# Refining a minibinder against an Amycolatopsis acetyltransferase

The starting design was an 80-residue minibinder directed at a GNAT-family acetyltransferase from an unclassified Amycolatopsis. All structures and binding effects described here were computed, and none was measured.

Target sequence: MVEGTAGQWWAEALGFRPVRTIVRQVLVLADVDGPDGSRWEVEVPAGYRLRRLRAAEAESRSQALKQRVVVAVHEESGEVAGFTETCVHPRRPDWGYQRDTAVLAAHRGHGLGRCLKADMARWLVADCPALERISTTTGAENTHMIRVNEAVGYVTLRSMIAMQLPVGTERFNGDQ

Starting binder: MINLPEDEENDGDIYLEYEFIDDEYATIVFASRLKDGEVLQRSKLVELDENGDPLPEAYEELTELVEELTEEVRRRIRER

In silico complex, binder last:
Amino acid sequence: MVEGTAGQWWAEALGFRPVRTIVRQVLVLADVDGPDGSRWEVEVPAGYRLRRLRAAEAESRSQALKQRVVVAVHEESGEVAGFTETCVHPRRPDWGYQRDTAVLAAHRGHGLGRCLKADMARWLVADCPALERISTTTGAENTHMIRVNEAVGYVTLRSMIAMQLPVGTERFNGDQ
Amino acid sequence: MINLPEDEENDGDIYLEYEFIDDEYATIVFASRLKDGEVLQRSKLVELDENGDPLPEAYEELTELVEELTEEVRRRIRER
Repeated sequence: MVEGTAGQWWAEALGFRPVRTIVRQVLVLADVDGPDGSRWEVEVPAGYRLRRLRAAEAESRSQALKQRVVVAVHEESGEVAGFTETCVHPRRPDWGYQRDTAVLAAHRGHGLGRCLKADMARWLVADCPALERISTTTGAENTHMIRVNEAVGYVTLRSMIAMQLPVGTERFNGDQ
Repeated sequence: MINLPEDEENDGDIYLEYEFIDDEYATIVFASRLKDGEVLQRSKLVELDENGDPLPEAYEELTELVEELTEEVRRRIRER
């Protein structure tokens, strides 16, 4: 919910409470530095290579989303060191949704997150000509991921509040 | 996507988050993780106002989804 608004007040009236701040960021693909997309010309770190994976075309209505994944493979071990995932809804081909990005702890510190997202952006521009924007949300405490997103051209729009309603609270009969 | 805590102290608690589609629409998601790892969920696509909140007409249905999910969570916990 947006802080200090009717939406927050509605949720609080139902018993929801704020539990964390999240940040919404948007990448406008046409706005990234010049037509050559030089911001996405990120070198893949030595010892790694990227693979582009696309979900098989699904006929299931629950899987109507077009999913793309870029993985980083550590060449020496063959281990998947990290990945990033996006999806595009067929009825809103002008908007993408940035889902998970993760880098294994042993492989952090090499700039893999940035190079994964840069490759995804290049892939989406080439493969999805109708796509104009990608939206994402990130926990406000994850300042590293927020900066990685900014490095590939995401702009922070606003803070949002994740909210929780206590329902399964364990009854404690205490002392006895 | 909603990241549900895996802490057992939050068994059945309902989390509310947005899944934005664009500036005009989002899916409002209510999700609960039970101790056995099962996830119960309700969601609704809503139109957003200029502040990024659901339009006023959405709140009655969103309230119903919360009440339905709450009732289901409580039932599942009782049956264990």

The binder's first strand lay alongside a target strand, with its Ile14 and Leu16 making backbone hydrogen bonds to target Leu165 and Met163. Its helix covered a hydrophobic patch formed by target Trp10, Phe16 and Val167, while an acidic loop after the first strand faced target Arg24 and Arg92.

Each candidate was made from the best design so far, the incumbent, and compared with it. Mutated positions always belong to the binder.

## Candidate 1

The mutations were Asp13 to Ile, Glu17 to Gln, Asp53 to Gln and Tyr59 to Met. In that order, the old residues hydrogen-bonded to target Gln164 and nearby backbone, formed a salt bridge with target Arg20, hydrogen-bonded to target Thr5 and Gly7, and rested against target Gly7 and Trp10.

Predicted binding was about the same, so the incumbent stayed. Position 13 lost its hydrogen bonds and position 17 its salt bridge, but Gln53 kept both partners and Met59 still met target Trp10. New backbone bonds from binder Gly12 to target Val167 and Gly168 may have compensated.

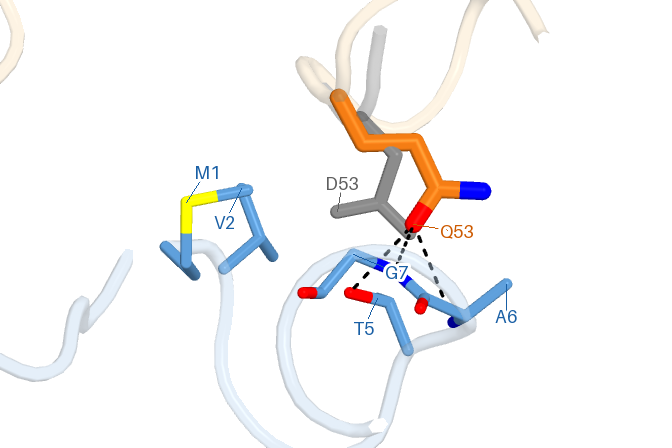
Asp53 to Gln near target Thr5 and Gly7, with the old side chain gray, the new one orange and target residues blue. The close-ups each come from a single predicted structure, whose polar contacts are dashed; the text follows the consensus of the predictions, so the two can differ.

## Candidate 2

Asp7 to Tyr changed a loop residue with no lasting target contact. Leu16 to Met changed a strand residue packed against target Met1, Trp10 and Phe16.

The candidate was predicted to bind about as tightly and was not kept. Tyr7 found no partner, while Met16 preserved leucine's contacts and added packing against target Met163. This site seemed to accept either hydrophobic side chain.

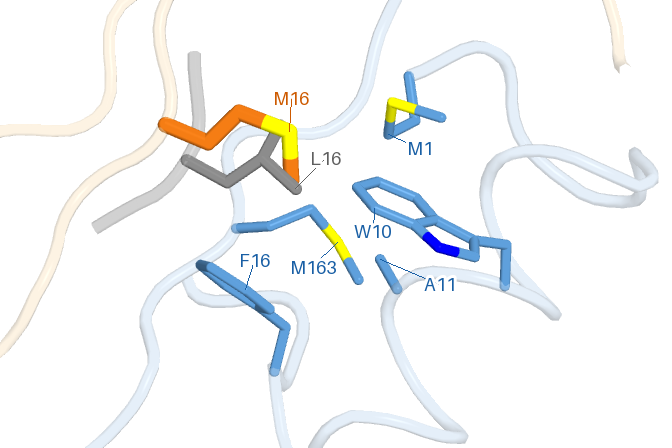
Leu16 to Met among target Met1, Trp10, Phe16 and Met163.

## Candidate 3

Met1 to Asp was paired with Val66 to Leu. The methionine grazed target Tyr97 and Arg99, and the valine, in the helix, lay against target Phe16.

The result was an equivalent predicted binder, leaving the incumbent in place. Asp1 made no stable contact. Leu66 additionally reached target Leu14 and Leu165, but binder Ile14 lost its packing against Leu165, suggesting that one hydrophobic contact had been traded for another.

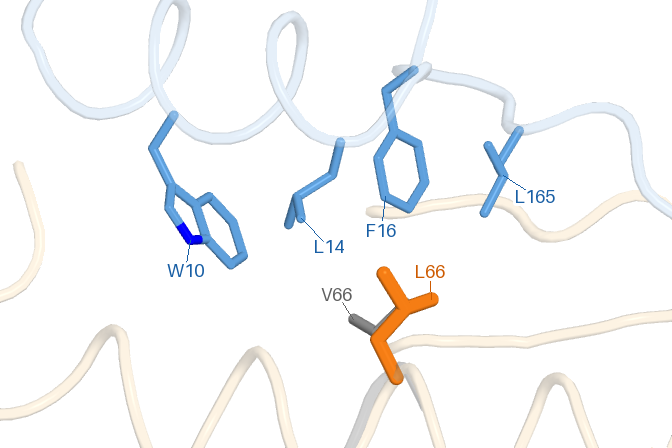
Val66 to Leu beside target Leu14, Phe16 and Leu165.

## Candidate 4

This candidate combined Asn51 to His with Leu62 to Val. The asparagine's backbone hydrogen-bonded to target Arg158, and the leucine sat against target Trp10.

Predicted affinity hardly moved, and neither mutation was retained. His51 gave up the hydrogen bond and settled against target Val2 and Thr5. Val62 still reached target Trp10, so a smaller hydrophobic residue apparently sufficed.

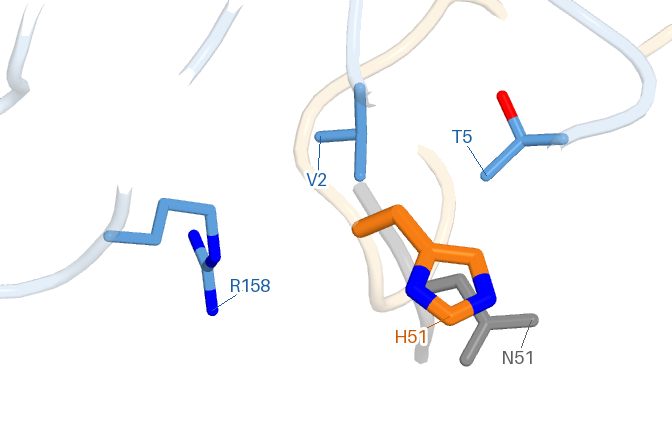
Asn51 to His with target Val2, Thr5 and Arg158.

## Candidate 5

Ile21 to Glu altered a loop residue lying against target Arg92. Thr63 to Glu altered a helix residue hydrogen-bonded to target Trp10.

The pair was predicted to bind more tightly and became the incumbent. Glu21 made a backbone hydrogen bond to target Tyr97. Glu63 kept the bond to target Trp10 and also packed against it and target Leu14. Extra negative charge near the target's arginines and broader helix contact were both plausible contributors.

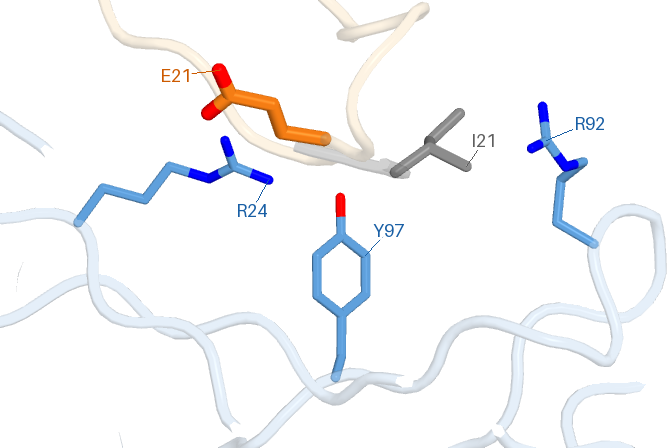
Ile21 to Glu near target Arg24, Arg92 and Tyr97.

## Candidate 6

The mutations were Asn3 to Leu and Asp22 to Glu. Asn3 only brushed target Arg20. Asp22 formed a salt bridge with target Arg92, lay against target Trp95 and bonded through its backbone to target Arg24.

This was a poorer predicted binder and was discarded. Leu3 had no steady partner, Glu22 kept only a faint contact with target Trp95, and binder Asp23 stopped packing against that ring. With the charge unchanged, the longer side chain may have fitted the loop badly.

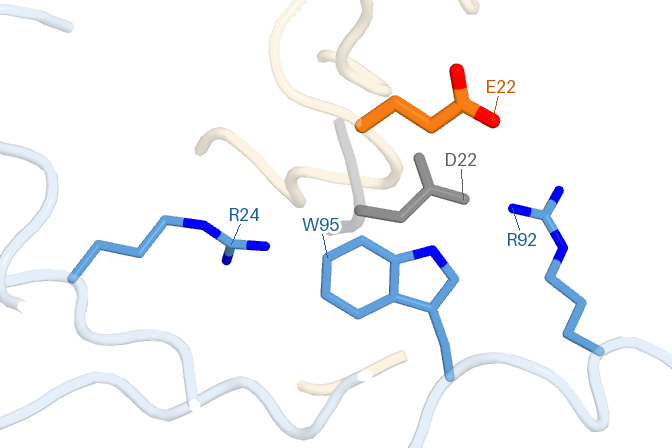
Asp22 to Glu with target Arg24, Arg92 and Trp95.

## Candidate 7

Glu9 to Lys, Gly12 to Met, Lys44 to Leu and Ile77 to Arg came together. Glu9 and Lys44 had no persistent target contacts. Gly12 skimmed target Val167 and Gly168, and Ile77, late in the helix, skimmed target Gly168.

Tighter binding was predicted, and all these mutations were carried forward. Lys9 and Leu44 still had no partners and Met12 remained marginal, but Arg77 reached target Thr169. Binder Glu21 also gained a salt bridge to target Arg158. Either new contact could have helped, though no single mutation could be credited.

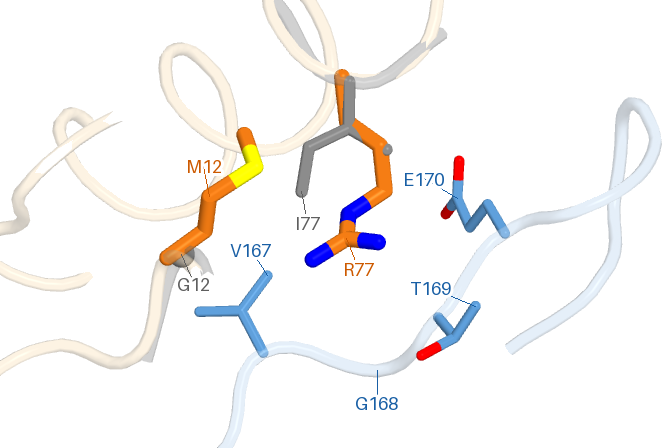
Ile77 to Arg and Gly12 to Met near target Val167, Gly168 and Thr169.

## Candidate 8

Asp53 to Ser replaced a loop residue hydrogen-bonded to target Thr5. Thr70 to Ile replaced a helix residue in light contact with target Leu165.

The candidate was predicted to bind far more weakly and was dropped. Ser53 bonded to target Thr5 and Gly7, and Ile70 packed against target Leu165. Some packing elsewhere disappeared, including binder Asp22 against target Arg92, but the contacts did not explain so large a decline.

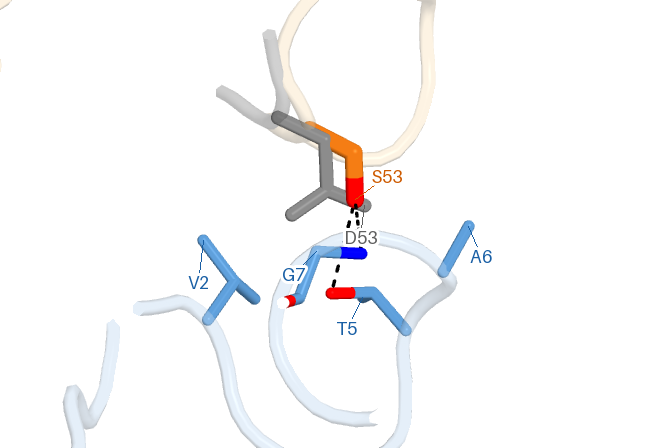
Asp53 to Ser beside target Thr5 and Gly7.

## Candidate 9

Leu16 to Phe accompanied Asp53 to Glu. Leu16 packed against target Met1 and Phe16 and paired with the backbone of target Met163, while Asp53 bonded to target Thr5.

Predicted binding was essentially unchanged, and the incumbent remained. The binder shifted, and its new Phe16 added packing against target Ala11 and Met163 but lost the backbone pairing. Glu53 kept target Thr5 and reached target Val2. Gains and losses appeared to balance.

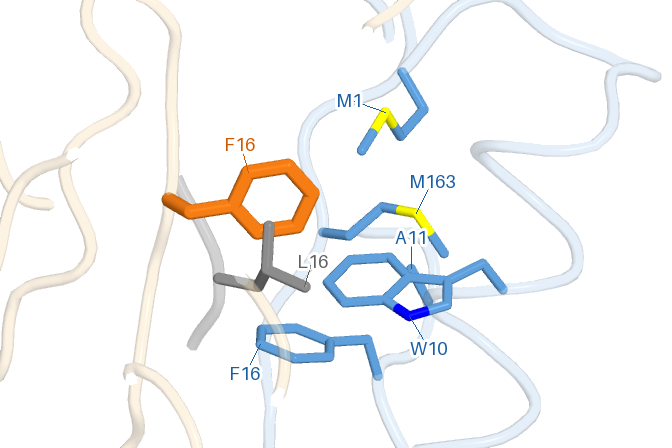
Leu16 to Phe among target Met1, Ala11, Phe16 and Met163.

## Candidate 10

Phe20 to Gln and Leu62 to Ser made two hydrophobic positions polar. Phe20 lay against target Gln63, Leu65 and Tyr97, and Leu62 against target Trp10.

This was a much poorer predicted binder and was set aside. The binder moved, Gln20 had no stable contact, and Ser62 only grazed target Trp10 and Leu14. Since valine had been tolerated at position 62, lost hydrophobic packing at either or both sites was a likely cause.

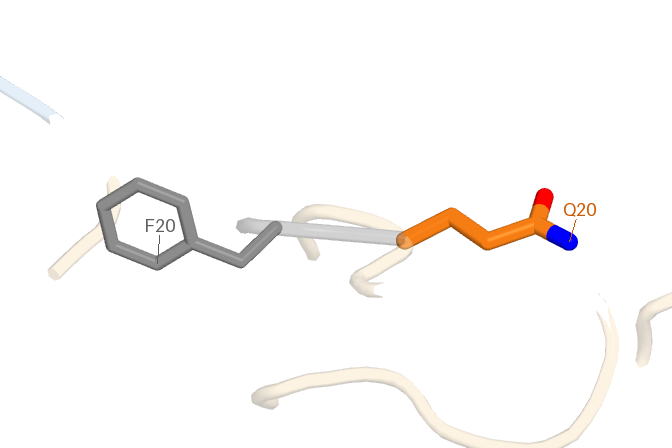
Phe20 to Gln, with the old binder overlaid on the new pose and no target residue close enough to draw.

## Candidate 11

Glu17 to Pro and Glu24 to Gln each replaced an acid. Their salt-bridge partners were target Arg20 and Arg92, respectively.

Weaker binding was predicted, so the incumbent stood. Both bridges vanished, as did that between binder Asp23 and target Arg92, and Pro17 merely brushed target Ala162. Candidate 1 had lost the Arg20 bridge without a net penalty, so proline's poor fit in a strand or the loss of the Arg92 bridges seemed likelier explanations.

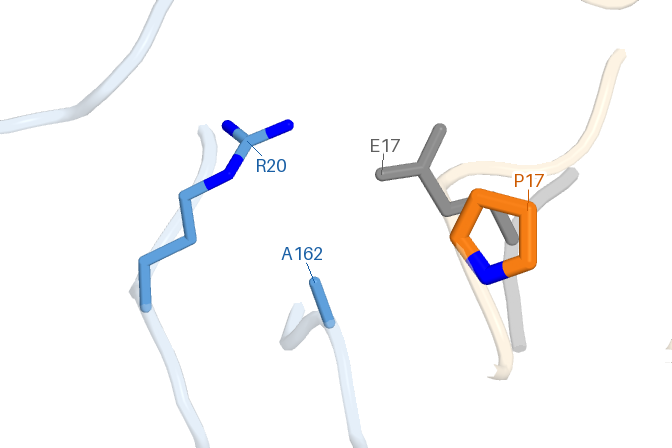
Glu17 to Pro near target Arg20 and Ala162.

## Candidate 12

The mutations were Glu8 to Arg, Glu17 to Pro, Glu21 to Arg and Asp23 to Asn. Glu8 had no steady partner. Glu17 formed a salt bridge with target Arg20, Glu21 with target Arg24 and Arg158, and Asp23 with target Arg92.

The candidate was predicted to bind much more weakly and was rejected. No reliable binding arrangement emerged, so new contacts could not be assigned. Removing acids and placing an arginine opposite the target's arginines probably spoiled the charge match, with proline perhaps also disturbing the strand.

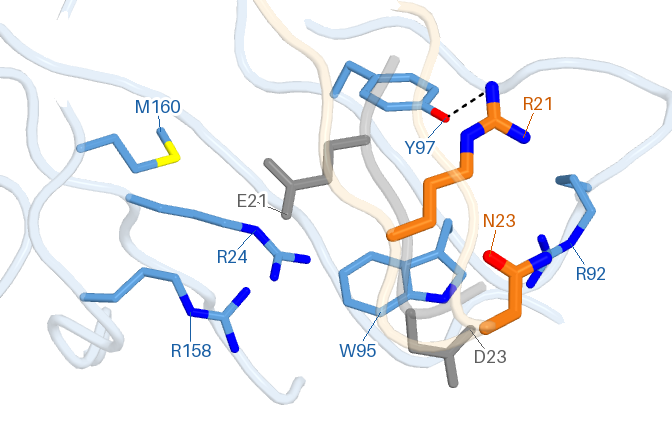
Glu21 to Arg and Asp23 to Asn with target Arg24, Arg92, Trp95 and Arg158.

## Candidate 13

Asp13 to Arg was combined with Glu21 to Asp. Asp13 hydrogen-bonded to target Gln164 and Val167 and packed along the intervening residues. Glu21 paired with target Arg24 and Arg158.

It was a comparable predicted binder and did not displace the incumbent. In a shifted pose, Arg13 still bonded to target Gln164 and Asp21 kept both salt bridges. Here, charge seemed to matter more than length at position 21, while position 13 tolerated a reversal.

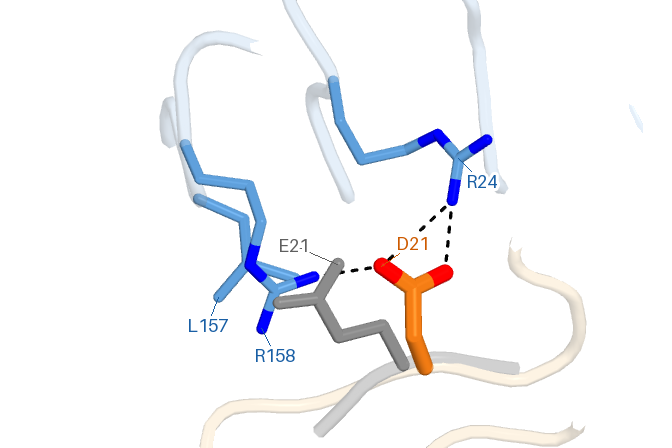
Glu21 to Asp near target Arg24 and Arg158, with the old binder overlaid on the new pose.

## Candidate 14

Tyr18 to Phe removed a hydroxyl from a strand residue packed against target Met1 and Met160. Arg77 to Ile restored the starting residue where arginine touched target Thr169.

Binding was predicted to be weaker, and the incumbent was retained. Phe18 kept tyrosine's packing, whereas Ile77 had no lasting target contact. This pointed to arginine's longer reach as useful, although a role for the hydroxyl could not be excluded.

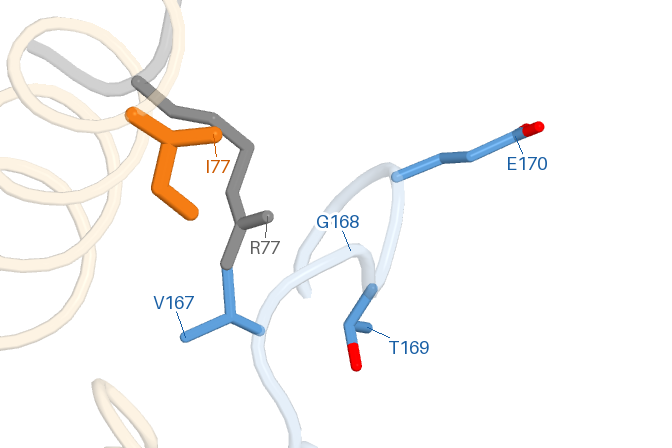
Arg77 to Ile near target Gly168 and Thr169.

## Candidate 15

Asp11 to Phe lay in a loop, and Thr27 to Ile in the second strand. Neither old residue had a steady target contact.

The candidate was a better predicted binder and took over as incumbent. Phe11 only skimmed target Gly168, but Ile27 packed against target Trp95. Binder Tyr18 and Met1 also gained backbone bonds to target Arg24 and Arg99, respectively. Isoleucine suits both a strand and an aromatic neighbor, making it a plausible but unproven source of the gain.

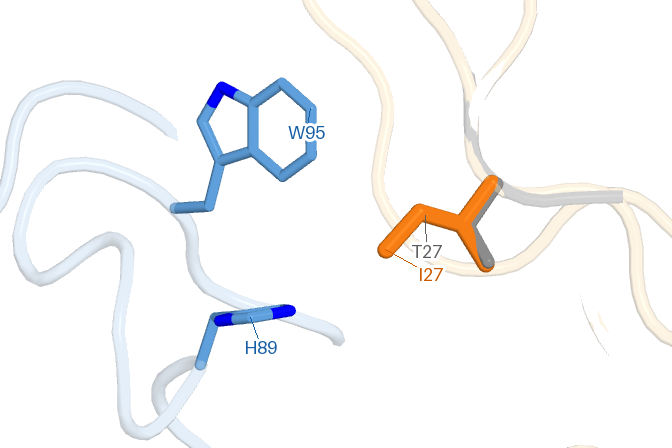
Thr27 to Ile beside target His89 and Trp95, with the old binder overlaid on the new pose.

## Candidate 16

This candidate carried Glu17 to Ala, Phe30 to Leu, Lys35 to Leu and Glu63 to Arg. Glu17 paired with target Arg20, Phe30 covered target Trp10 and Phe16, Lys35 had no regular partner, and Glu63 lay against target Leu14.

It was predicted to bind more weakly and went no further. Ala17 lost the salt bridge, and Leu30 kept target Phe16 but lost Trp10. Leu35 made no stable contact, while Arg63 still met target Leu14. Thinner hydrophobic packing may have compounded the loss of acidic residues.

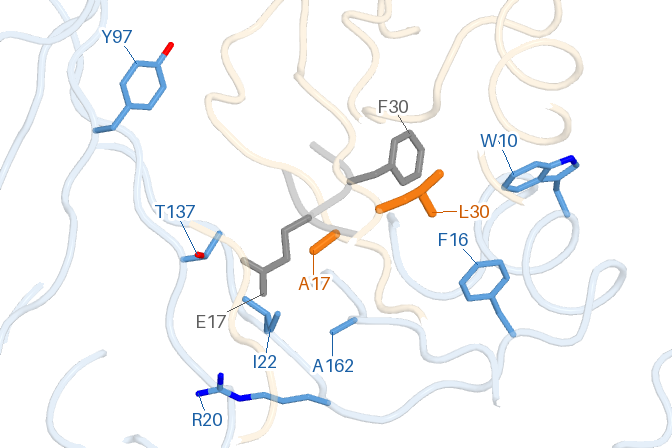
Glu17 to Ala and Phe30 to Leu with target Trp10, Phe16 and Arg20.

## Candidate 17

The mutations were Ile14 to Val, Tyr15 to Phe, Tyr18 to Phe and Glu21 to Asp. Ile14 paired with the backbone of target Leu165, and Tyr15 hydrogen-bonded to target Gln164. Tyr18 packed against target Met1, Arg24 and Met160, and Glu21 formed salt bridges with target Arg24 and Arg158.

Far weaker binding was predicted, and the incumbent held. Val14 now paired with target Met163, Phe15 lost contact, Phe18 moved over to target Trp95 and Tyr97, and Asp21 lost its bridges. The strand appeared to have slipped out of register. Asp21 had been tolerated earlier and Phe18 had previously stayed in place, so the changes at positions 14 and 15, or the combination, were likelier causes.

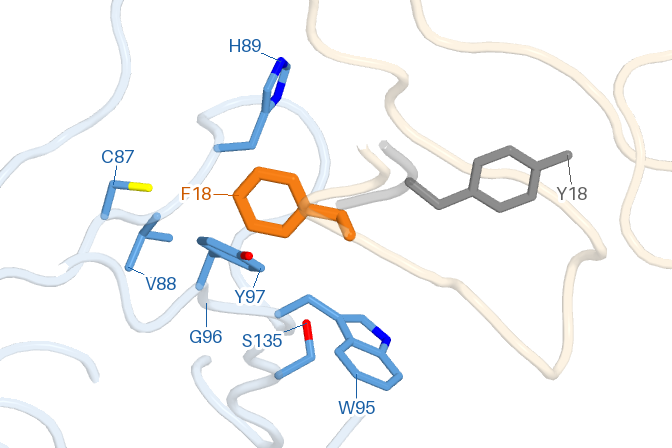
Tyr18 to Phe near target His89, Trp95 and Tyr97, with the old binder overlaid on the new pose.

## What the predictions favor

Candidate 15 was the best design overall, predicted to bind far more tightly than the start and with a confidently modelled interface. It carried Glu9 to Lys, Asp11 to Phe, Gly12 to Met, Ile21 to Glu, Thr27 to Ile, Lys44 to Leu, Thr63 to Glu and Ile77 to Arg.

Final binder: MINLPEDEKNFMDIYLEYEFEDDEYAIIVFASRLKDGEVLQRSLLVELDENGDPLPEAYEELEELVEELTEEVRRRRRER

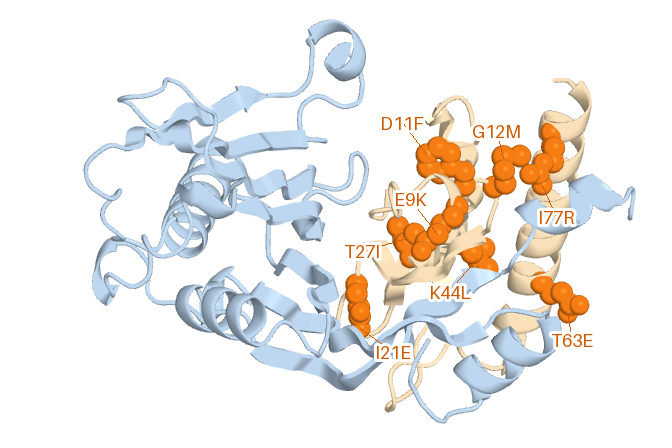
The final complex, with the target pale blue, the binder pale orange and side chains that differ from the start shown as orange spheres.

Because mutations came in groups, preferences at single positions remained inferences. The predictions favored a first strand held in register, with binder Ile14 and Leu16 paired to target Leu165 and Met163, and tyrosines at positions 15 and 18. They favored hydrophobic side chains at binder positions 16, 30, 62 and 66 over target Trp10 and Phe16, and binder Phe20 and Ile27 against target Trp95.

The target's Arg24, Arg92, Arg133 and Arg158 were best matched by acids at binder positions 21 to 23, preferably with the shorter Asp at 22. Glu17 opposite target Arg20, Glu63 against target Leu14 and a long-reaching Arg77 near target Gly168 completed the preferred set.

The changes to avoid were those found in poorer predicted binders: polar replacements at positions 20 and 62, proline in the first strand, positive charge in the acidic loop, trimming positions 14, 15 and 18 together, and the unexplained pairing of Ser53 with Ile70.